# Mutational analysis of a nanobody designed against beta-barrel assembly-enhancing protease

The target was beta-barrel assembly-enhancing protease, represented by this sequence: MSGDEFRTPEERGEHVYELLERGRALLAAGDFMAAQVPLERARRLEPDKSSIREALGRAYFRSGRFEEAREEFAAVVERYPVDDYAHYCLGRAAEKTGRHLEARRHAALAACMRPDRADYRAFLERLRAS

Starting nanobody, numbered sequentially along the chain: EVQLVESGGGLVQAGGSLGLSCSASGLIDGIFDTGWYRQAPGKQREFVARISFRGNIYYADTVKGRFTISRDNAKNTVYLQMNSLKPEDTAVYYCSSSHWLDPNYWGQGTLVTVSS

Backbone model:
Amino acid sequence: MSGDEFRTPEERGEHVYELLERGRALLAAGDFMAAQVPLERARRLEPDKSSIREALGRAYFRSGRFEEAREEFAAVVERYPVDDYAHYCLGRAAEKTGRHLEARRHAALAACMRPDRADYRAFLERLRAS
Amino acid sequence: EVQLVESGGGLVQAGGSLGLSCSASGLIDGIFDTGWYRQAPGKQREFVARISFRGNIYYADTVKGRFTISRDNAKNTVYLQMNSLKPEDTAVYYCSSSHWLDPNYWGQGTLVTVSS
Repeated sequence: MSGDEFRTPEERGEHVYELLERGRALLAAGDFMAAQVPLERARRLEPDKSSIREALGRAYFRSGRFEEAREEFAAVVERYPVDDYAHYCLGRAAEKTGRHLEARRHAALAACMRPDRADYRAFLERLRAS
Repeated sequence: EVQLVESGGGLVQAGGSLGLSCSASGLIDGIFDTGWYRQAPGKQREFVARISFRGNIYYADTVKGRFTISRDNAKNTVYLQMNSLKPEDTAVYYCSSSHWLDPNYWGQGTLVTVSS
């Protein structure tokens, strides 16, 4: 049960921003498990905000929670299907969870959207060689 | 292979200033977060500052207002300007960098000694 009651959308948005920035600071410090706490709270308040999902996905991935990471990155792709970064991250999480066709599909989409990105191309090439 | 080389360490008096640099080589084009950690003798390595690929900057509470991180993308170099130095800032300073979801790469470190 959440005790987060707000008078206005602006007040809720300010609180969500504080939670997101707290999570980002913990990610920057390398505290990936600790980052999940404020980020999960932020997700509960604004479940469709892609910046929260992205940050939480990174926290899950860096802590070895690859299925949870995949779910977060998939939510970003569903909301913003032309987000090359989200496709790349989803591909990485799909690879870690043994979903090889999903990984190749999203790696290819990221590389197609940003053919200038050497990191996307390198990831796709690694997947195709395996 | 990715290599990170720190420079700028040395001996400085308390209250003084020192600038550190971290030069990267072997990075493919991509999204890297880069920053600084430090380790004093007998202590665990601790976070100092980090700049994300998007430009967001984060500091440990112990250095806020005294240290400034910045980045020159053209030179693949990240800087740490350290002002108002204290003896407790004495440590080996390590540059670190990671591509988005990958583990960190680490430099060999540069020693900063702050004498009273």

All structures and binding outcomes came from computed predictions of the interface, and none was measured.

1. Within the binder, D29N, Y58K and W100N greatly decreased predicted affinity relative to the starting design, the first parent. Y58 had rested on target R24, A25 and A28, whereas K58 only grazed target E21. W100 had covered target Y85, Y88 and C89, of which N100 kept only Y85, and N29 lacked the backbone hydrogen bond to target D119. Losing packing at two separate patches probably contributed.

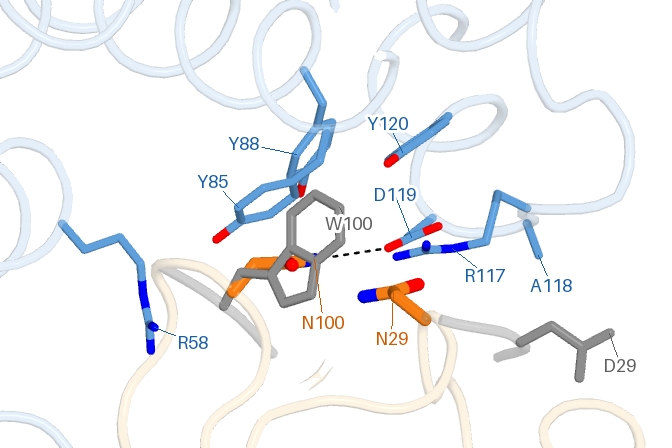
W100N and D29N near target Y85, Y88 and D119, with old side chains gray, new ones orange and target residues blue. These views use one predicted model apiece and draw its polar contacts as dashes; the text follows the consensus of the predictions, so the two can differ.

2. Relative to the parent, D33K, Y58D, L101K and D102I made a far poorer predicted binder. The mutant could not be placed reliably on the target. In the parent, D33 and D102 formed salt bridges with target R58 and R92, respectively, and L101 lay against both arginines. Removing these acids and adding lysines plausibly turned attraction into repulsion.

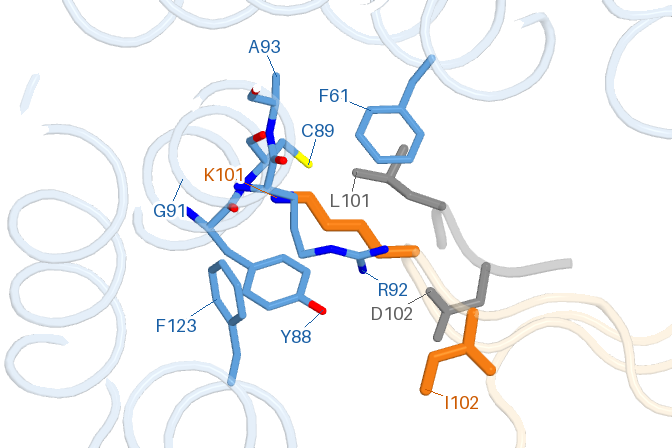
L101K and D102I, overlaid on the parent's pose, near target F61, C89 and R92.

3. With D33Q, R50W and W100E, predicted binding fell sharply. Q33 lost the salt bridge to target R58, while W50 still touched target A28. E100 formed its own bridge to R58, but gave up packing against target Y88 and C89 and sat near the like-charged target E54. The binder's CDR1 loop also lost contacts with target R117 and D119.

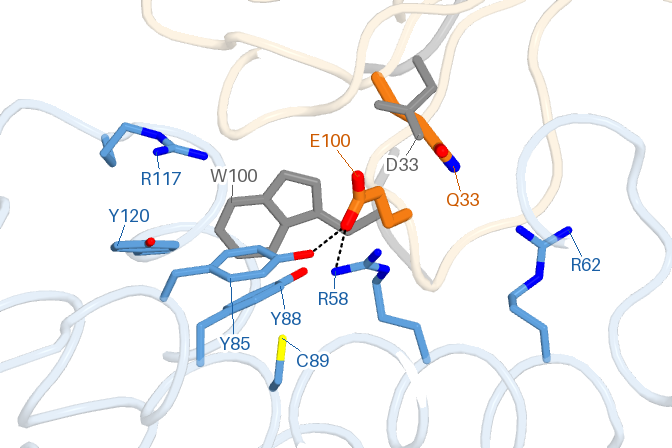
W100E and D33Q with target R58, R62, Y85 and Y88.

4. The R50K and W100I mutations were predicted to be beneficial, and this mutant became the parent. K50 kept the contact with target A28 and added a hydrogen bond to its backbone. I100 lay against target R58 and Y85, and its backbone hydrogen bond went to target R62 instead of R58. Binder F53 and N104 gained contacts with target Y85 and R62, respectively. The smaller hydrophobic residue may have let the loops settle closer, although neither mutation was tested alone.

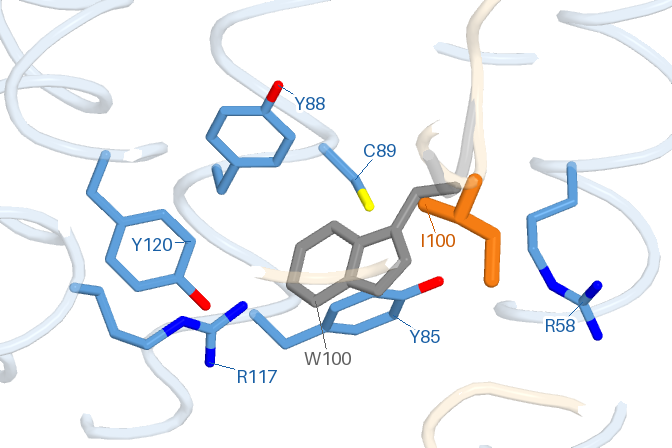
W100I with target R58, Y85, Y88 and C89.

5. Introducing S52D and H99G greatly decreased the binder's modelled affinity. Position 52 made no lasting contact before or after. H99 had hydrogen-bonded to target Y88 and D119, whereas G99 merely brushed target R62, and CDR1 contacts were lost too. Glycine removed the bonding ring and may have loosened CDR3.

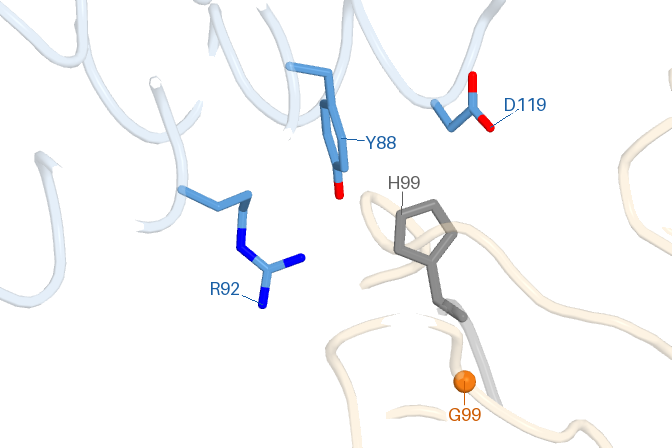
H99G with target Y88, R92 and D119.

6. Compared with the parent, I28V, I100F and L101M gave a much poorer predicted binder. V28 still touched target A118. F100 spread over target Y85, Y88, C89 and R92, while M101 left the last two for target R62 and F73. Hydrogen bonds from binder Y37 to target A29 and binder H99 to target Y88 disappeared, suggesting that repacking CDR3 disturbed the wider fit.

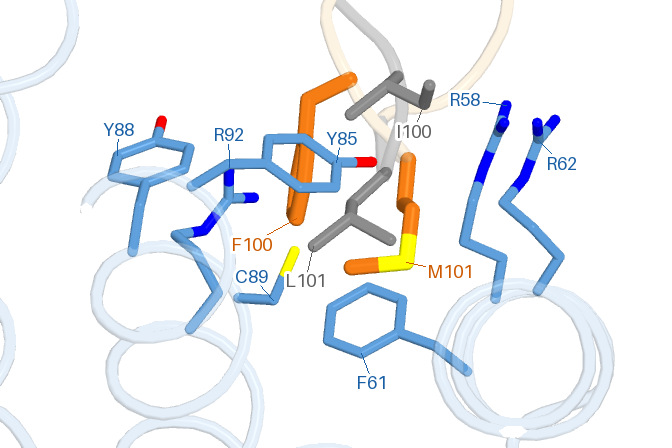
L101M and I100F with target F61, Y85, Y88 and R92.

7. With G30S, K50R and N104D, predicted binding stayed about the same, and the parent was retained. D104 turned a hydrogen bond with target R62 into a salt bridge. However, R50 lacked the hydrogen bond to target A28, S30 made no stable contact, and CDR1 lost its backbone bonds to target D119. Gains and losses may have cancelled.

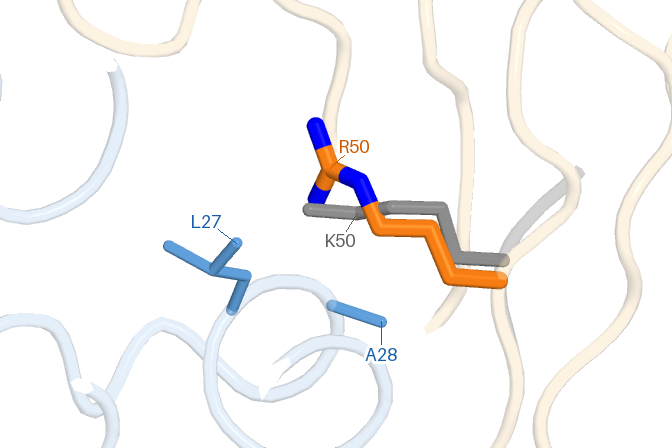
K50R with target L27 and A28.

8. The combination of R54Y, Y58D, I100E and N104E was computed to be strongly detrimental. No dependable binding arrangement emerged. Acids replaced Y58, which had covered target R24, A25 and A28, and I100, which had contacted target R58 and Y85. The cost of burying charge at these packing sites was a possible cause.

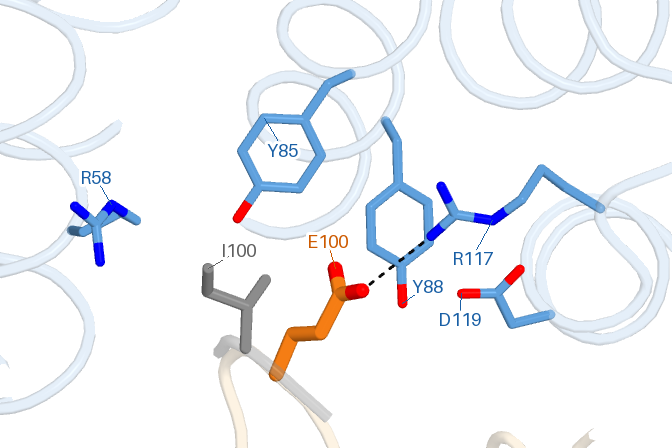
I100E with target R58, Y85 and Y88.

9. Within the binder, S98N and L101V greatly decreased predicted affinity, leaving its placement uncertain. S98 had only skimmed target R62, but L101 had nestled among target R58, F61, C89 and R92. The shorter, beta-branched valine probably filled this pocket poorly, though an effect of N98 could not be excluded.

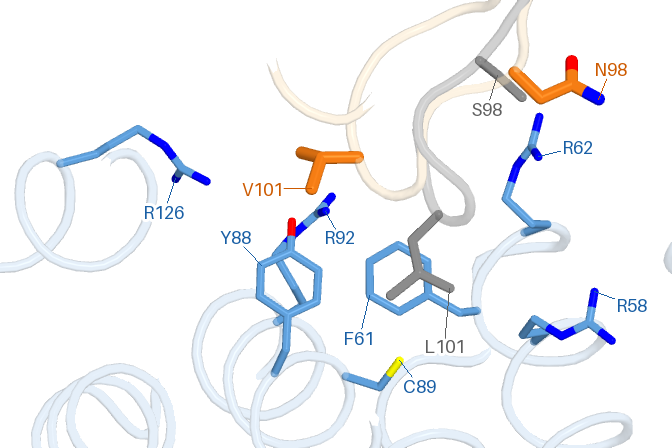
L101V and S98N, overlaid on the parent's pose, near target F61, R62, C89 and R92.

10. Relative to the parent, I28L, I31N, I100T and P103E made a roughly equivalent predicted binder and were not kept. L28 touched target D119 instead of A118, and position 103 remained marginal. N31 and T100 hydrogen-bonded to target R117 and Y85, respectively, perhaps compensating for the packing lost with the isoleucines.

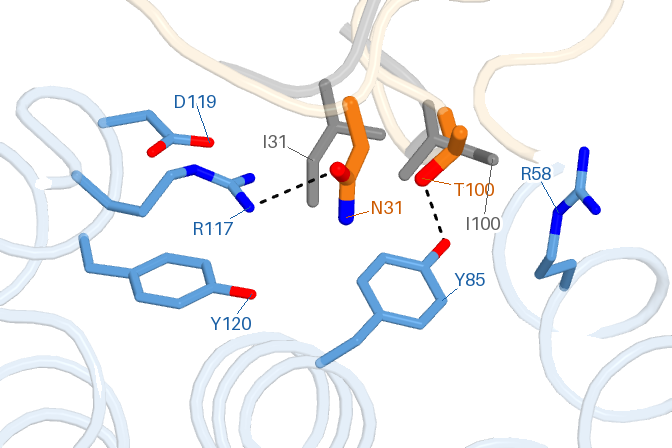
I31N and I100T with target Y85, R117 and D119.

11. With D29Y and G30R, modelled binding was essentially unchanged, so the parent stood. Neither new residue engaged the target steadily, and the backbone hydrogen bonds from binder positions 29 and 31 to target D119 disappeared. Those bonds therefore appeared dispensable.

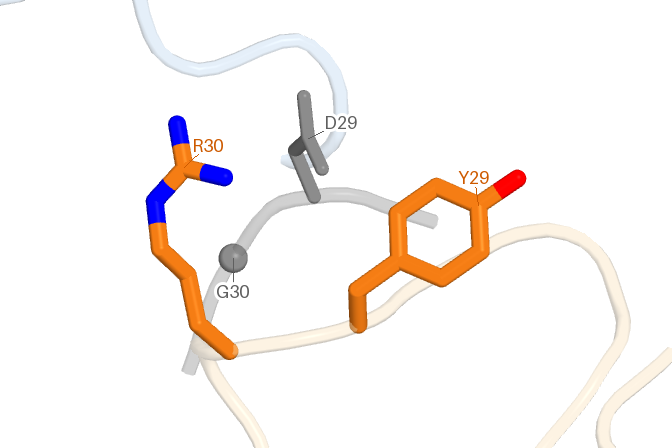
D29Y and G30R, with the parent overlaid on the mutant's pose.

12. The I28T, D29L and N104D mutations were predicted to be beneficial and were carried into a new parent. T28 and L29 gave up contacts with target A118 and D119. D104 formed a salt bridge with target R62, and binder L101 reached target F73. An acid suited this arginine-rich surface, but both gains had also appeared in mutant 7 without benefit, so they did not fully explain the improvement.

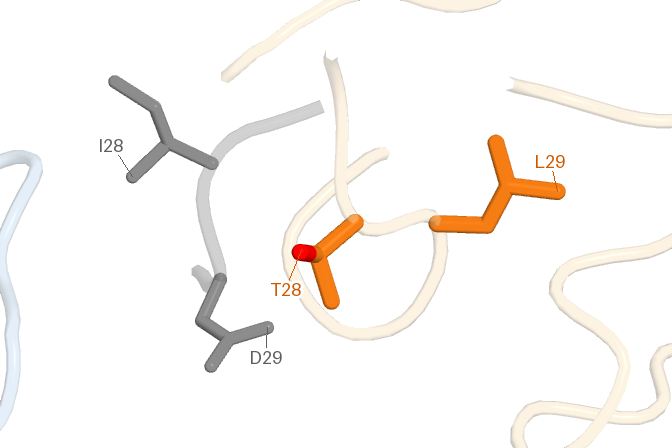
D29L and I28T, with the parent overlaid on the mutant's pose.

13. Introducing K50R, H99G and I100P greatly decreased computed affinity. G99 lost target Y88 and D119, and P100 kept target Y85 but not Y88, which I100 reached in this parent. The hydrogen bond from position 50 to target A28 and the bridge from binder D104 to target R62 also vanished. As in mutant 5, removing the histidine was a likely cause, possibly compounded by proline constraining the loop.

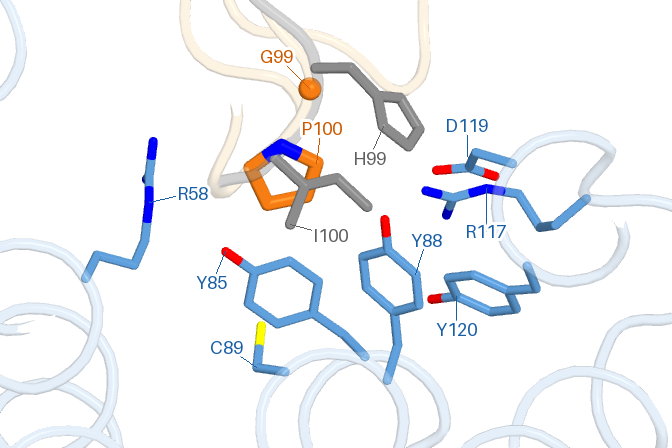
I100P and H99G with target Y85, Y88 and D119.

14. Compared with the parent, R54K and P103L gave a poorer predicted binder. K54 preserved the salt bridge with target E54, L103 touched target R62 as lightly as proline had, and binder I100 gained a backbone hydrogen bond to target R92. The contacts did not account for the decline.

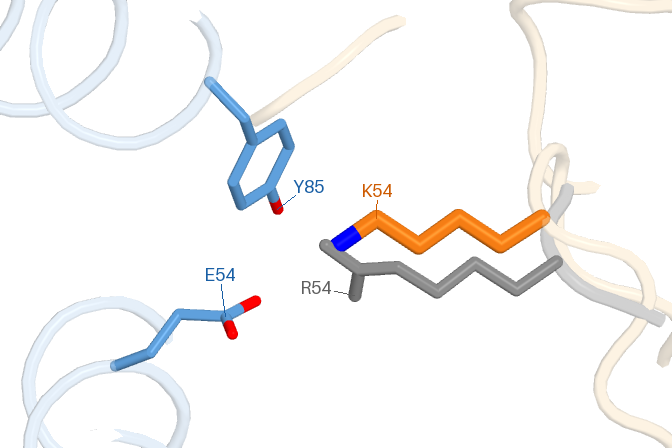
R54K with target E54 and Y85.

15. With R54I, L101P and D102N, predicted binding dropped steeply, and no reliable complex was obtained. The mutations removed the charges that had paired with target E54 and R92, along with the leucine that had filled the pocket around target F61 and F73. Proline may also have distorted CDR3.

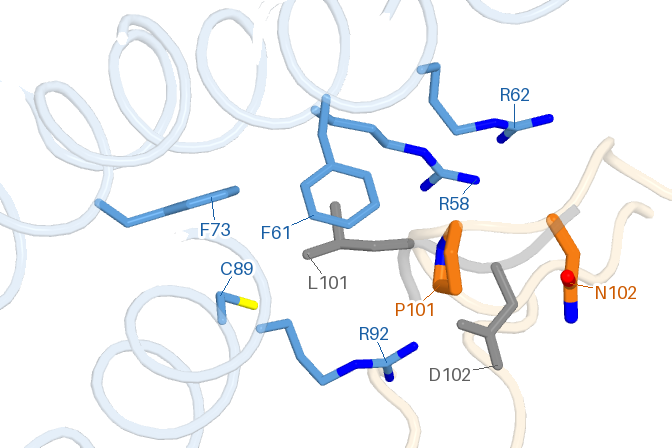
L101P and D102N with target F61, R62, F73 and R92.

16. The R54K, D102W and P103N combination was predicted to be strongly detrimental, and its contacts could not be assigned. D102 had held target R92 through a salt bridge and target R62 through its backbone. A bulky, neutral tryptophan could not replace that charge pairing, which plausibly contributed.

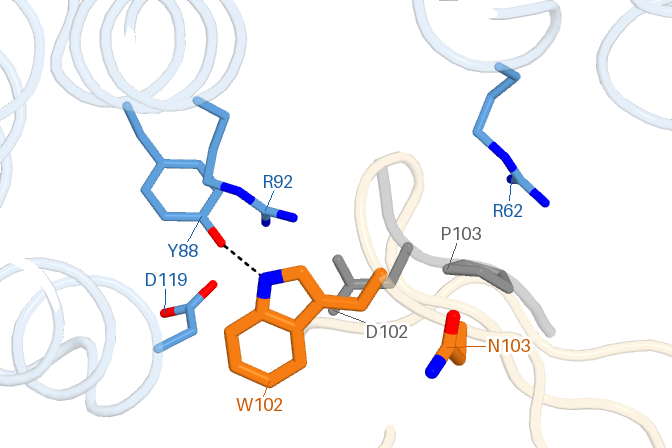
D102W and P103N with target R62, Y88 and R92.

17. Within the binder, D33Y, I100L and D102R greatly decreased expected affinity. The binding geometry was unresolved. I100L was chemically conservative, but Y33 removed an acid that had paired with target R58, and R102 put a positive charge where it would probably repel target R92.

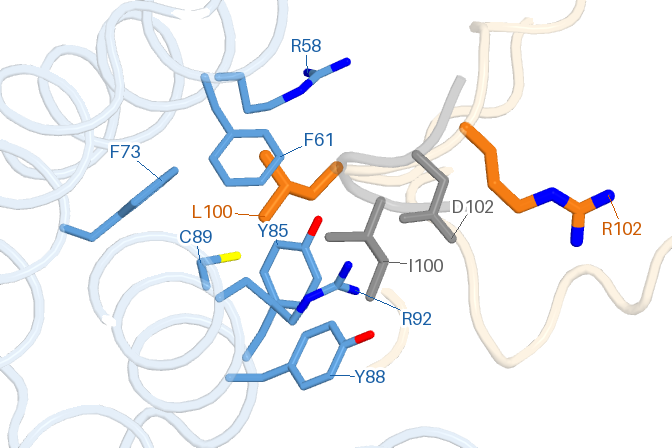
I100L and D102R with target R58, Y85, Y88 and R92.

18. Relative to the parent, G30S, F32N, K50R and I57T made a better predicted binder and were retained. Positions 30, 32 and 57 had no persistent target contact before or after, and R50 touched target A28 without the lysine's hydrogen bond. Binder I100 gained a backbone hydrogen bond to target R92, as it had in the poorer mutant 14. The contacts thus left the improvement unexplained.

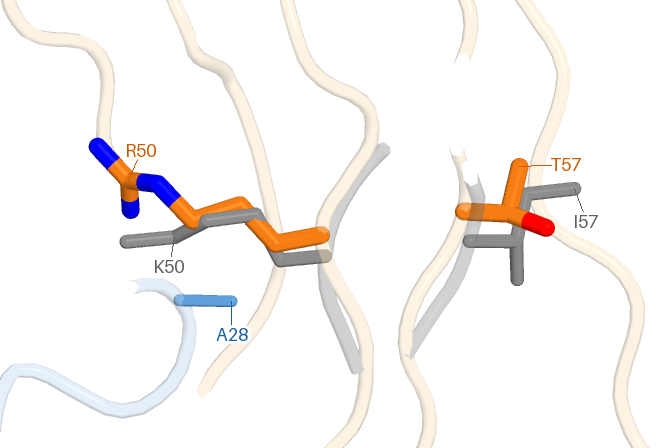
K50R and I57T with target A28.

Mutant 18 was the best design overall and was predicted to bind far better than the starting nanobody. It carried I28T, D29L, G30S, F32N, I57T, W100I and N104D, with position 50 restored to arginine.

Final sequence: EVQLVESGGGLVQAGGSLGLSCSASGLTLSINDTGWYRQAPGKQREFVARISFRGNTYYADTVKGRFTISRDNAKNTVYLQMNSLKPEDTAVYYCSSSHILDPDYWGQGTLVTVSS

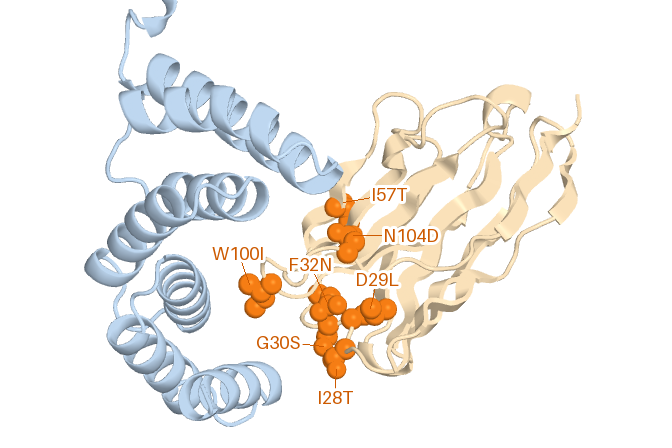
The final complex, with the target pale blue, the binder pale orange and side chains that differ from the start as orange spheres.

Overall, the predictions favored an interface centered on CDR3, although mutations always came in groups, so individual preferences remained inferences. The favored loop had histidine at 99 against target Y88 and D119, and leucine at 101 in the pocket formed by target R58, F61, F73, C89 and R92. Position 100 suited a compact, uncharged side chain beside target Y85, with isoleucine retained and threonine tolerated. Aspartates at 102 and 104 complemented target R92 and R62, respectively.

Outside CDR3, the favored designs kept aromatic Y37, F47 and Y58 on the target helix spanning R24 to A29, and R54 paired with target E54. Binder position 50 accepted lysine or arginine, and positions 28 to 31 tolerated varied side chains. The predictions argued against glycine at 99, charged residues at 58, glutamate at 100 and replacement of L101 or D102, since every mutant carrying one of these fared far worse than its parent.